# Mutating a minibinder against the 5'-nucleotidase SurE

The target was the 5'-nucleotidase SurE from Chloroflexota.

Target sequence: MRPEVSPILLPEAFVSAPRLLILLTNDDGIRSPGLLAAARAVCDLADLLIVAPAVQQSGMGRGTPPIVGGSVTQQHLAELLGPQVDCHNVSAYSLTGSPAQAVIYGILALAPRRPDLVISGINYGENLGTCVTASGTVGAALQAAEFGIPAMAVSLETIAAYHYHHGDDVDWRIAAHTTRAFANAMLRTRLPFDVDVLKIDVPADARPDTPWRITRQSRQPYFWLFRAANQPPPNPGELVRLDYEIRINWETLEPDSDIHAFVRDRVIAVTPLSHDLTSRVGRKELETVLQGVNLP

Starting binder: SREQRDIDFIRKYQKTFGSVLDFRVDRYFDNNPGASEERRKLTRKYAEFFKKELLSDDDNIPDEVLLAYIQFATAIN

Predicted structure:
């Protein structure tokens, strides 16, 4: 028989009023200005737990590589956010790990209770088209969906060089405002079935009156790999560096896609994602195509 | 309800939460070195109780116990 333990039996020192909780992460790392802009934008909506990789984790997707002897380091808010920021009820940690691991450890080991919302961002650079599956920004949000927690992944258009060094001339104001608006809405309502993540891409020239639009993920890759410029011939066994360039096939681009809304129309693209990767193909159609398959 | 969803979430991962409770308590004391000896004793007492409950093989822990755990974990965050 269990000892009786109830809210009435806990000392008053342990009883507190429930508050909403946001877990904030990214793939750019704990010191990214985009993360800090998001933190400032939402820190009065809820208790805020920041858990982010200690260093940039580009291209990790949902990766959770084994970490033996990894660490978690508490951050001092004045060092992280600056002395001028008055954010109450904020805790911040860096860890040695991927963005998805920041979510896993944030939820299971660091959060005092189930987060009501996970925010991944604000990322240096847009995440559009089929390359989103390599995005650590989107990957962390999808990891939250694995726990049944609603999530958003927010990215701001930047030049490619800023994906690897964080330029100081980025204007985060509209992306931060967008993050706050959608976070507030997601804290107040439940998303429909099969909407696990809102992927939000903000154009660099967005203004306070820039509209937003519900989009689908384009089937185009958007980022194409090419040999990086200005490198010497590699030594034997060395790899040439590859870099991304944006390429869009305007003839085949889906008019309702994230790429179309973002690149052509210059609006905020809001793409609902599901963690269910099953194709929408009809079962019988695929069975007919595969009816010749005979297994021994 | 939100409260029921939080309770159900703790139940789903109850052994994980039990297994990390010592880490949460150690972090709390590291962040509150001035906590009174009375507060420290009380914290350890409830941490041991909740650790035993959460690490048990019993998946029918009463909702009121899991709610109390949530309140405790929040207070020592």
């Amino acid at each position: 028989m269990r000892p009786e333990v109830s809210p009435i039996l806990l000392p008053e020192a342990f009883v507190s009023a429930p508050r909403l909780l946001i877990l904030l992460t990214n793939d750019d790392g704990i010191r990214s200005p985009g993360l800090l802009a998001a933190a400032r934008a939402v820190c009065d909506l809820a208790d805020l737990l920041i858990v982010a990789p200690a260093v940039q984790q580009s291209g990790m997707g949902r990766g959770t590589p084994p970490i033996v002897g990894g660490s978690v380091t508490q951050q001092h808010l004045a060092e992280l956010l600056g002395p001028q920021v008055d954010c109450h009820n904020v805790s911040a940690y860096s860890l040695t790990g991927s963005p998805a691991q920041a979510v896993i450890y944030g939820i299971l080991a660091l959060a005092p209770r189930r987060p009501d919302l996970v925010i991944s961002g604000i990322n240096y650079g847009e995440n559009l088209g089929t390359c989103v599956t390599a995005s650590g920004t989107v990957g962390a949000a999808l990891q939250a969906a694995e726990f049944g927690i609603p999530a958003m992944a927010v990215s701001l258009e930047t030049i490619a060089a800023y994906h690897y060094h964080h330029g100081d001339d980025v204007d985060w104001r509209i992306a931060a405002h967008t993050t706050r608006a959608f976070a507030n809405a997601m804290l107040r309502t439940r998303l429909p079935f099969d909407v696990d993540v809102l992927k939000i891409d903000v154009p660099a020239d967005a203004r306070p009156d820039t509209p937003w639009r519900i989009t689908r993920q384009s089937r185009q890759p958007y980022f194409w790999l090419f040999r990086a410029a200005n490198q010497p011939p590699p030594n034997p066994g060395e790899l040439v560096r590859l870099d991304y360039e944006i390429r869009i096939n305007w003839e085949t681009l889906e008019p309702d896609s994230d790429i179309h809304a973002f690149v052509r129309d210059r609006v905020i693209a809001v793409t609902p994602l599901s963690h269910d990767l099953t194709s929408r193909v009809g079962r019988k159609e695929l069975e007919t195509v595969l009816q010749g398959v005979n297994l021994p | 309800s939100r409260e029921q969803r939080d309770i159900d979430f703790i139940r789903k991962y109850q052994k994980t939460f039990g297994s990390v409770l010592d880490f949460r308590v150690d972090r709390y004391f590291d962040n509150n070195p001035g906590a009174s000896e009375e507060r420290r004793k009380l914290t350890r007492k409830y941490a041991e109780f909740f650790k035993k409950e959460l690490l048990s093989d019993d998946d029918n822990i009463p909702d009121e116990v899991l709610l109390a755990y949530i309140q405790f974990a929040t207070a020592i965050n």

All structures and binding effects described here were computed, not measured.

## Candidate 1: Arg2→Met + Phe9→Arg + Leu67→Phe + Gln71→Met

In binder helix 1, Arg2 formed a salt bridge with target Asp116, and Phe9 lay against target Ile107, Arg114 and Phe147. In helix 3, Leu67 and Gln71 touched target Pro7.

The variant's predicted grip loosened sharply, and no reliable bound arrangement emerged. Putting a positive charge into a greasy site beside target Arg114 was one plausible cause.

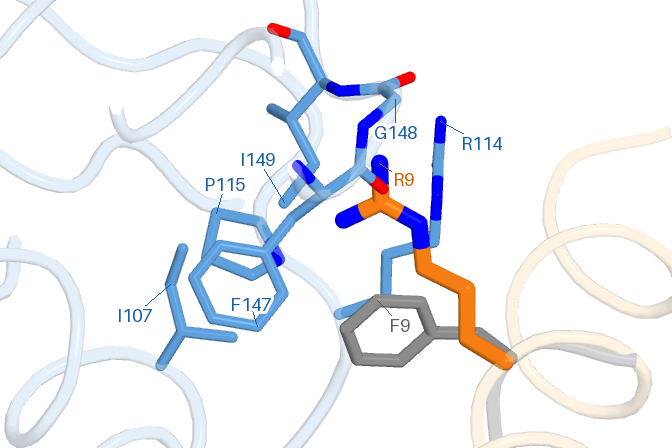
Phe9→Arg overlaid on the parent's pose, with the old side chain gray, the new one orange, and target residues, including Ile107, Arg114 and Phe147, blue. The close-ups each come from a single predicted structure, whose polar contacts are dashed; a bond that most other predictions lack is treated as absent in the text.

## Candidate 2: Arg39→Met + Phe50→Met + Glu53→Tyr + Ile61→Tyr

In binder helix 2, Arg39 touched target Ala13 and Phe14, and Glu53 paired with target Arg2. Binder Phe50 and Ile61 only grazed the target.

These mutations left predicted binding about the same and were not kept. Met39 still touched target Phe14, while Tyr53 met target Ile8, suggesting that the salt bridge was replaceable.

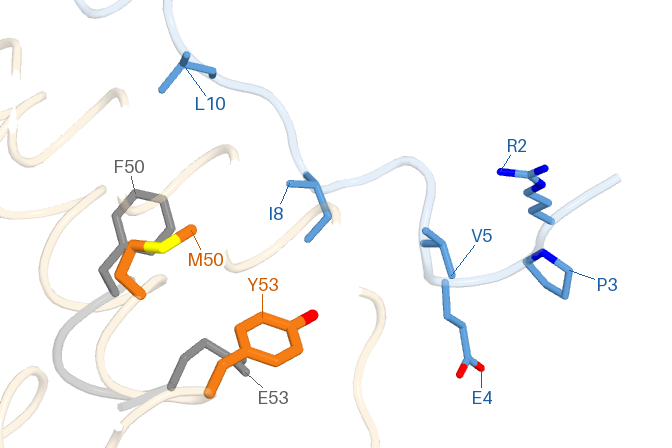
Glu53→Tyr + Phe50→Met, with target Arg2, Val5 and Ile8.

## Candidate 3: Arg24→Glu + Phe50→Met + Pro62→Val + Ala73→Trp

Binder Arg24, in helix 1, hydrogen-bonded to the target backbone at Leu108 and Ala111. Pro62 touched target Arg2, while Phe50 and Ala73 brushed target Val5 and Pro112, respectively.

The prediction was a large setback, with no dependable complex. Glutamate cannot donate hydrogen bonds to backbone carbonyls as arginine does, though the bulky tryptophan may also have contributed.

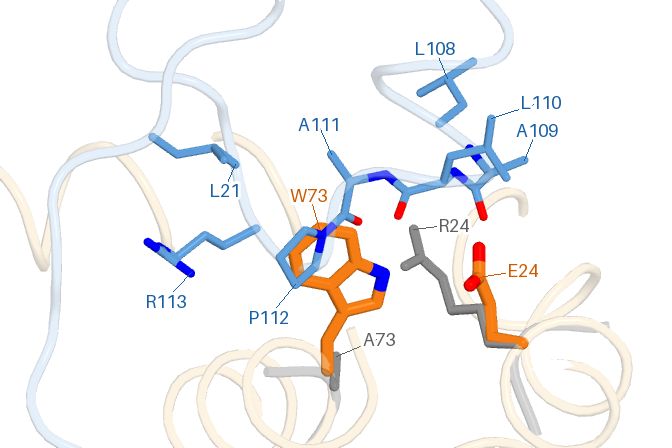
Arg24→Glu + Ala73→Trp overlaid on the parent's pose, with target Leu108, Ala111 and Pro112.

## Candidate 4: Arg39→Glu + Phe49→Tyr + Thr74→Glu + Asn77→Gln

Binder Arg39 rested on target Phe14, and Phe49 on target Pro3 and Val5. Near the binder's end, Thr74 skimmed target Pro112 and Asn77 lay against it.

The modelled grip neither tightened nor loosened, so the parent sequence stayed. Glu74 gained a hydrogen bond to target Ser16 and a salt bridge to target Arg113, while Glu39 lost contact. These effects may have cancelled.

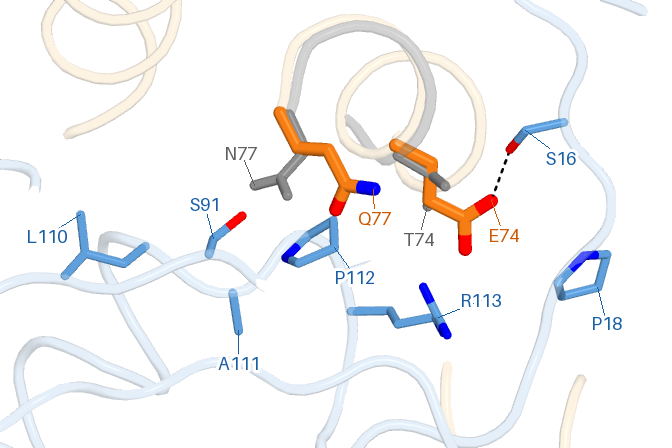
Thr74→Glu + Asn77→Gln, with target Ser16, Pro112 and Arg113.

## Candidate 5: Arg2→Ser + Arg24→Glu + Asp58→Phe + Ile61→Gln

Binder Arg2 paired with target Asp116, and Arg24 held the target backbone. In a binder loop, Asp58 formed a salt bridge with the target's own Arg2, which Ile61 grazed.

Introducing these mutations greatly lowered predicted binding and left the binder's placement uncertain. Removing several polar anchors together probably explained the drop.

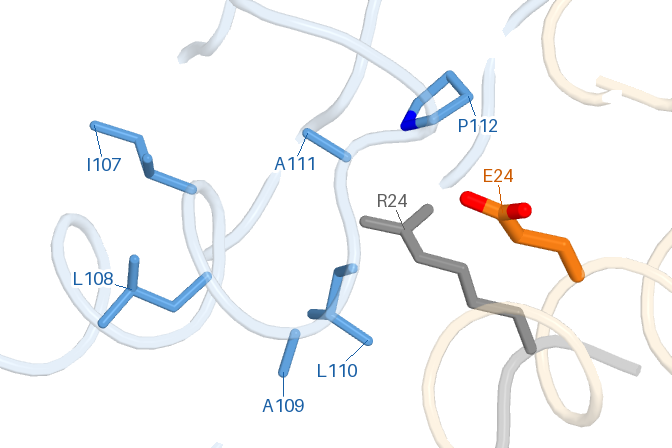
Arg24→Glu, with target Leu108, Ala109 and Ala111.

## Candidate 6: Leu42→Gln + Ala73→Gly

Binder Leu42, in helix 2, sat against target Pro11 and Phe14, while Ala73 lightly touched target Pro112.

The computed result was a setback. Gln42 kept only the Phe14 contact, and binder Arg24 lost its bond to target Leu108. Reduced hydrophobic packing or a helix loosened by glycine could have been responsible.

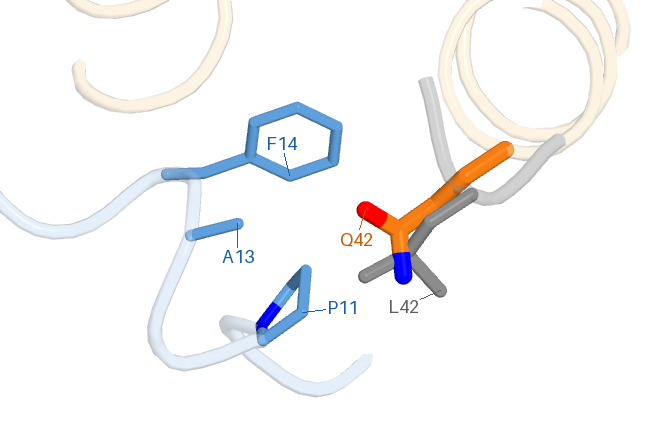
Leu42→Gln, with target Pro11, Ala13 and Phe14.

## Candidate 7: Tyr13→Met + Arg27→Lys + Val65→Glu + Ala68→Phe

In binder helix 1, Tyr13 covered target Leu108 and Phe147, and Arg27 reached target Tyr93 and Leu110. Binder Val65 and Ala68 sat by target Val5.

The predicted grip weakened drastically, with no convincing docked structure. Losing the ring at position 13 may have mattered, but no mutation could be singled out.

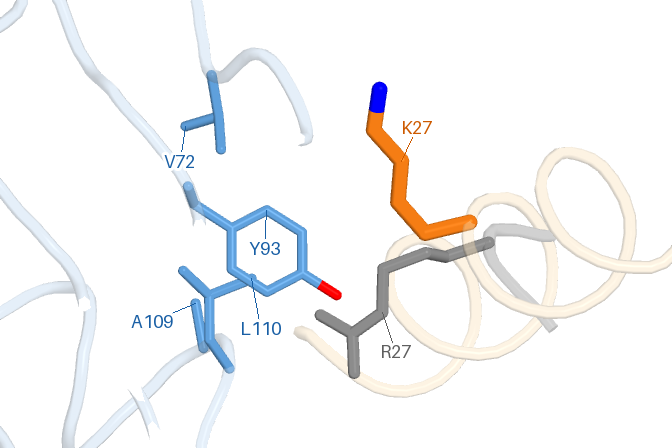
Arg27→Lys, with target Tyr93 and Leu110.

## Candidate 8: Phe9→Ile + Arg24→Leu

Binder Phe9 nestled against target Ile107 and Phe147, while Arg24 bonded to the backbone of target Leu108 and Ala111.

The pair lowered predicted binding steeply, and the binder could not be placed reliably. Hydrophobicity alone seemed insufficient: isoleucine lacks the broad ring, and leucine's side chain cannot form hydrogen bonds.

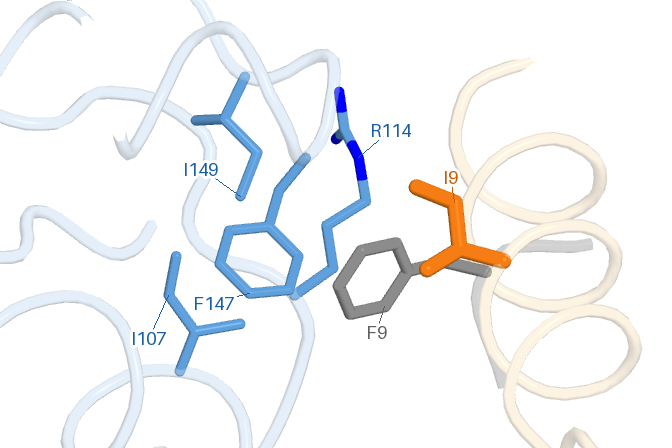
Phe9→Ile overlaid on the parent's pose, with target Ile107, Arg114 and Phe147.

## Candidate 9: Phe17→Tyr + Asn77→Ser

Binder Phe17, in helix 1, leaned on target Leu108, and the terminal Asn77 on target Pro112.

The prediction was an improvement, and this became the parent sequence. Tyr17 preserved the packing and added a hydrogen bond to the backbone of target Ile107, while Ser77 made only faint contact. Binder Arg24 also gained a bond to target Leu110. The tyrosine hydroxyl was the likelier contributor, although it was never tested alone.

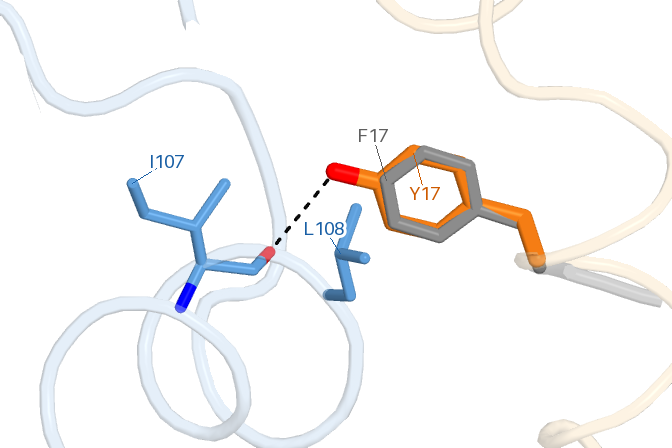
Phe17→Tyr, with target Ile107 and Leu108.

## Candidate 10: Arg39→Glu + Ala73→Val

In the new parent sequence, Arg39 touched target Phe14 and Ala73 fitted against target Pro112.

The modelled grip loosened. Val73 still met Pro112, but Glu39 disengaged and binder Leu42 lost target Pro11. Arg39→Glu had been tolerated in candidate 4, so either its companions there compensated or valine, a poorer helix former, hurt here.

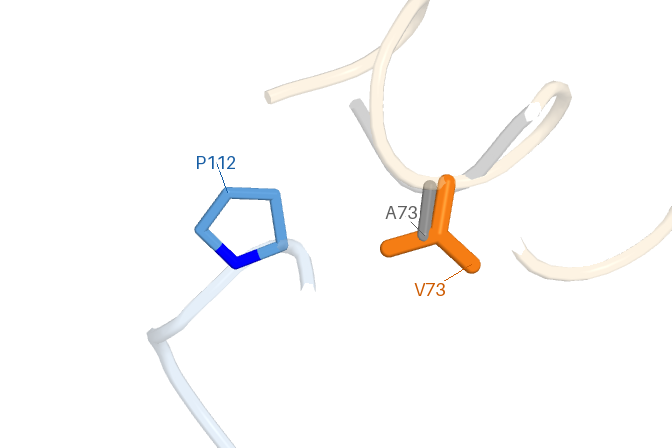
Ala73→Val, with target Pro112.

## Candidate 11: Arg27→Gln + Ala75→Val

Binder Arg27 now only brushed target Tyr93, while Ala75, in helix 3, sat on target Phe14.

Introducing the pair lowered predicted binding. Both replacements made much the same contacts as before, which explained little. Binder Arg24 did lose its bond to target Leu108, perhaps reflecting a shifted fit.

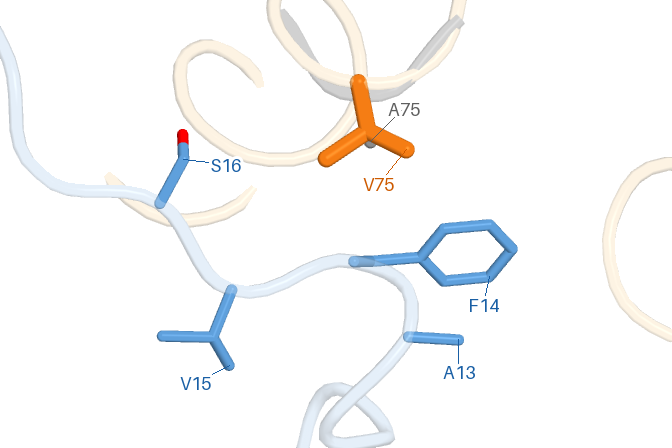
Ala75→Val, with target Ala13 through Ser16.

## Candidate 12: Arg5→Asp + Phe9→Glu

Binder Arg5 lay near the like charges of target Arg114 and Arg190. Phe9 contacted target Ile107, Arg114, Phe147 and Ile149.

The computed outcome was a major setback. Both acidic residues made only glancing contact, and binder Tyr17 lost its hydrogen bond. Any relief of charge repulsion was apparently outweighed by lost aromatic packing.

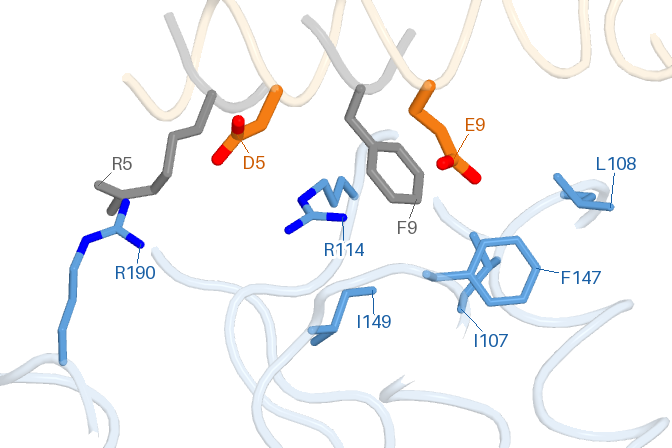
Phe9→Glu + Arg5→Asp, with target Ile107, Arg114, Phe147 and Arg190.

## Candidate 13: Leu42→Val + Tyr46→Trp + Ala68→Phe + Thr74→Tyr

Binder Leu42, Tyr46 and Ala68 together cradled target Leu10, Pro11 and Phe14, while Thr74 skimmed target Pro112 and Arg113.

The predicted grip was about unchanged, and the parent sequence stayed. Val42, Trp46 and Phe68 instead engaged target Val5 and Leu9 between them, and Tyr74 hydrogen-bonded to target Arg113. The target's N-terminal stretch seemed able to settle against different hydrophobic shapes.

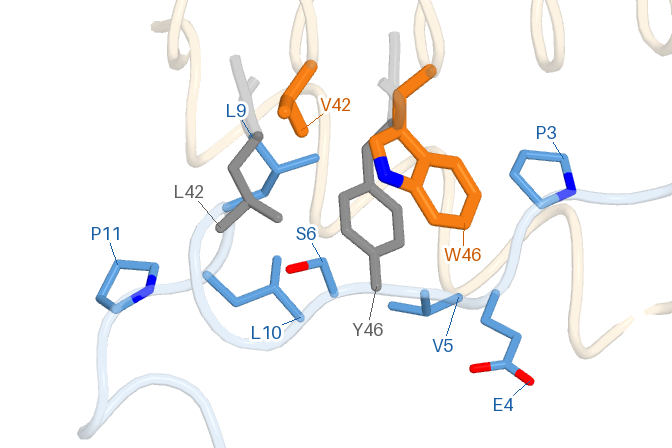
Tyr46→Trp + Leu42→Val, with target Val5, Leu9, Leu10 and Pro11.

## Candidate 14: Asp6→Tyr + Phe9→Tyr + Asp30→Lys + Ile70→Ala

Binder Asp6 sat near target Asp116, Phe9 occupied its hydrophobic site, and Ile70 touched target Arg113. Asp30 had no lasting contact.

These mutations cut predicted binding severely, leaving no trustworthy pose. Phe9's site may not have accommodated an extra hydroxyl, though added bulk at position 6 or lost packing at 70 could also have hurt.

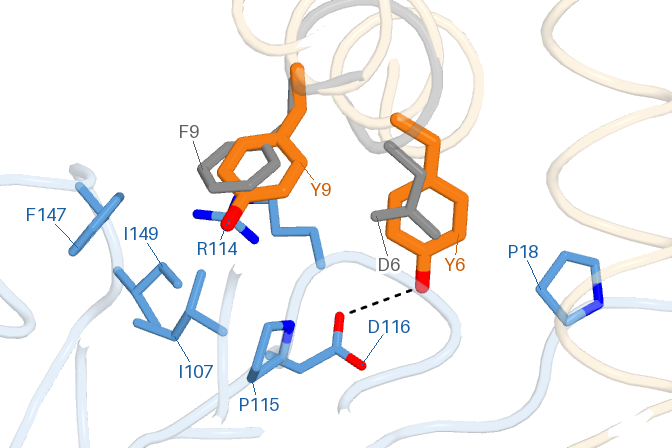
Phe9→Tyr + Asp6→Tyr, with target Ile107, Arg114, Asp116 and Phe147.

## Candidate 15: Arg5→Phe + Tyr13→Leu + Lys45→Glu + Gln71→Ser

Binder Arg5 faced target Arg114 and Arg190, Tyr13 spanned target Leu108 and Phe147, and Gln71 touched target Leu10. Lys45 made no consistent contact.

The prediction was a large setback. Ser71 bonded to the backbone of target Phe14 and Ser16, but Phe5 scarcely engaged and Leu13 no longer reached target Leu108. As in candidate 7, losing Tyr13's ring was a plausible cause.

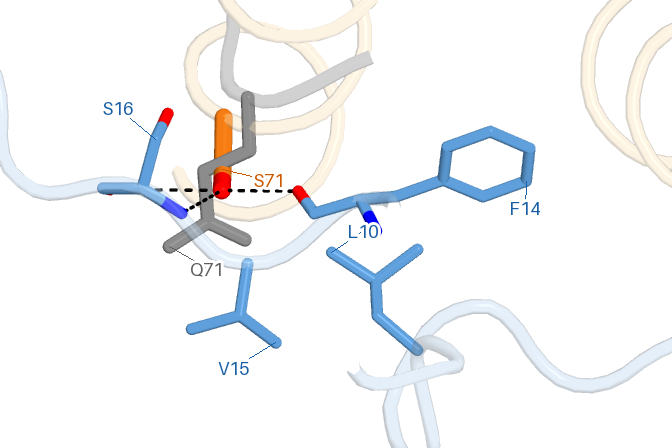
Gln71→Ser, with target Leu10, Phe14 and Ser16.

## Candidate 16: Glu3→Ile + Asp6→Ser + Val20→Ala + Asp30→Lys

All four positions lay in binder helix 1. Asp6 sat close to the similarly negative target Asp116, Val20 grazed target Leu108 and Ala109, and Glu3 and Asp30 had no stable target partners.

The predicted grip tightened, and these mutations were kept. The new side chains hardly touched the target, but binder Arg24 and Arg27 gained backbone bonds to target Ala109 and Leu110, respectively, and Ile70 reached target Pro18. Less repulsion from Asp116 and less bulk at position 20 may have let the helix seat better, though neither effect was isolated.

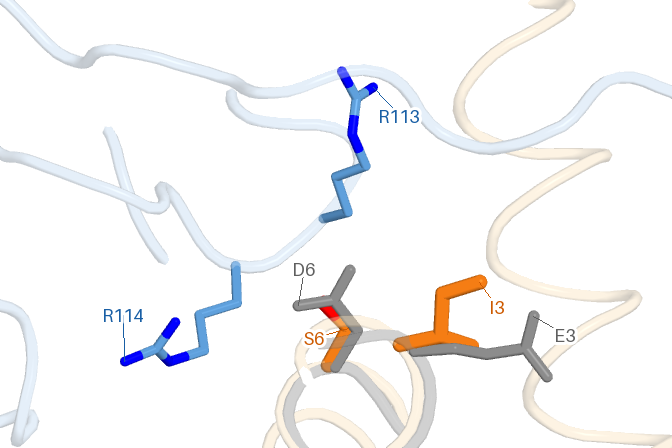
Asp6→Ser + Glu3→Ile, with target Arg113 and Arg114.

## The resulting design and what SurE wants

Candidate 16 was the best design, with far better predicted binding than the start. It carried Glu3→Ile + Asp6→Ser + Phe17→Tyr + Val20→Ala + Asp30→Lys + Asn77→Ser.

Final binder: SRIQRSIDFIRKYQKTYGSALDFRVDRYFKNNPGASEERRKLTRKYAEFFKKELLSDDDNIPDEVLLAYIQFATAIS

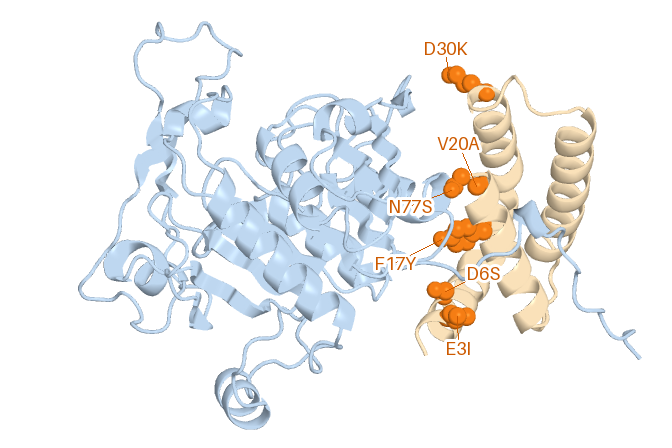
The final complex, with the target pale blue, the binder pale orange, and side chains that differ from the start as orange spheres.

The predictions favored an interface carried by binder helix 1. Its aromatic Phe9, Tyr13 and Tyr17 covered the hydrophobic patch around target Ile107, Leu108 and Phe147, with Tyr17 adding a backbone hydrogen bond. Its arginines supplied polar anchors: Arg2 paired with target Asp116, while Arg24 and Arg27 bonded to the target backbone from Leu108 to Ala111. Every candidate that replaced binder Arg2, Phe9, Tyr13, Arg24 or Arg27 fared worse, although always alongside other mutations.

Helices 2 and 3 appeared more forgiving, provided they offered hydrophobic surface to the target's N-terminal stretch, as binder Tyr46, Phe72 and Ala75 did around target Phe14. More tentatively, the predictions favored a small, neutral residue at binder position 6 and alanine at 73. They argued against putting charge in the aromatic patch, swapping its rings for aliphatic chains, or giving up the arginines that held the target backbone.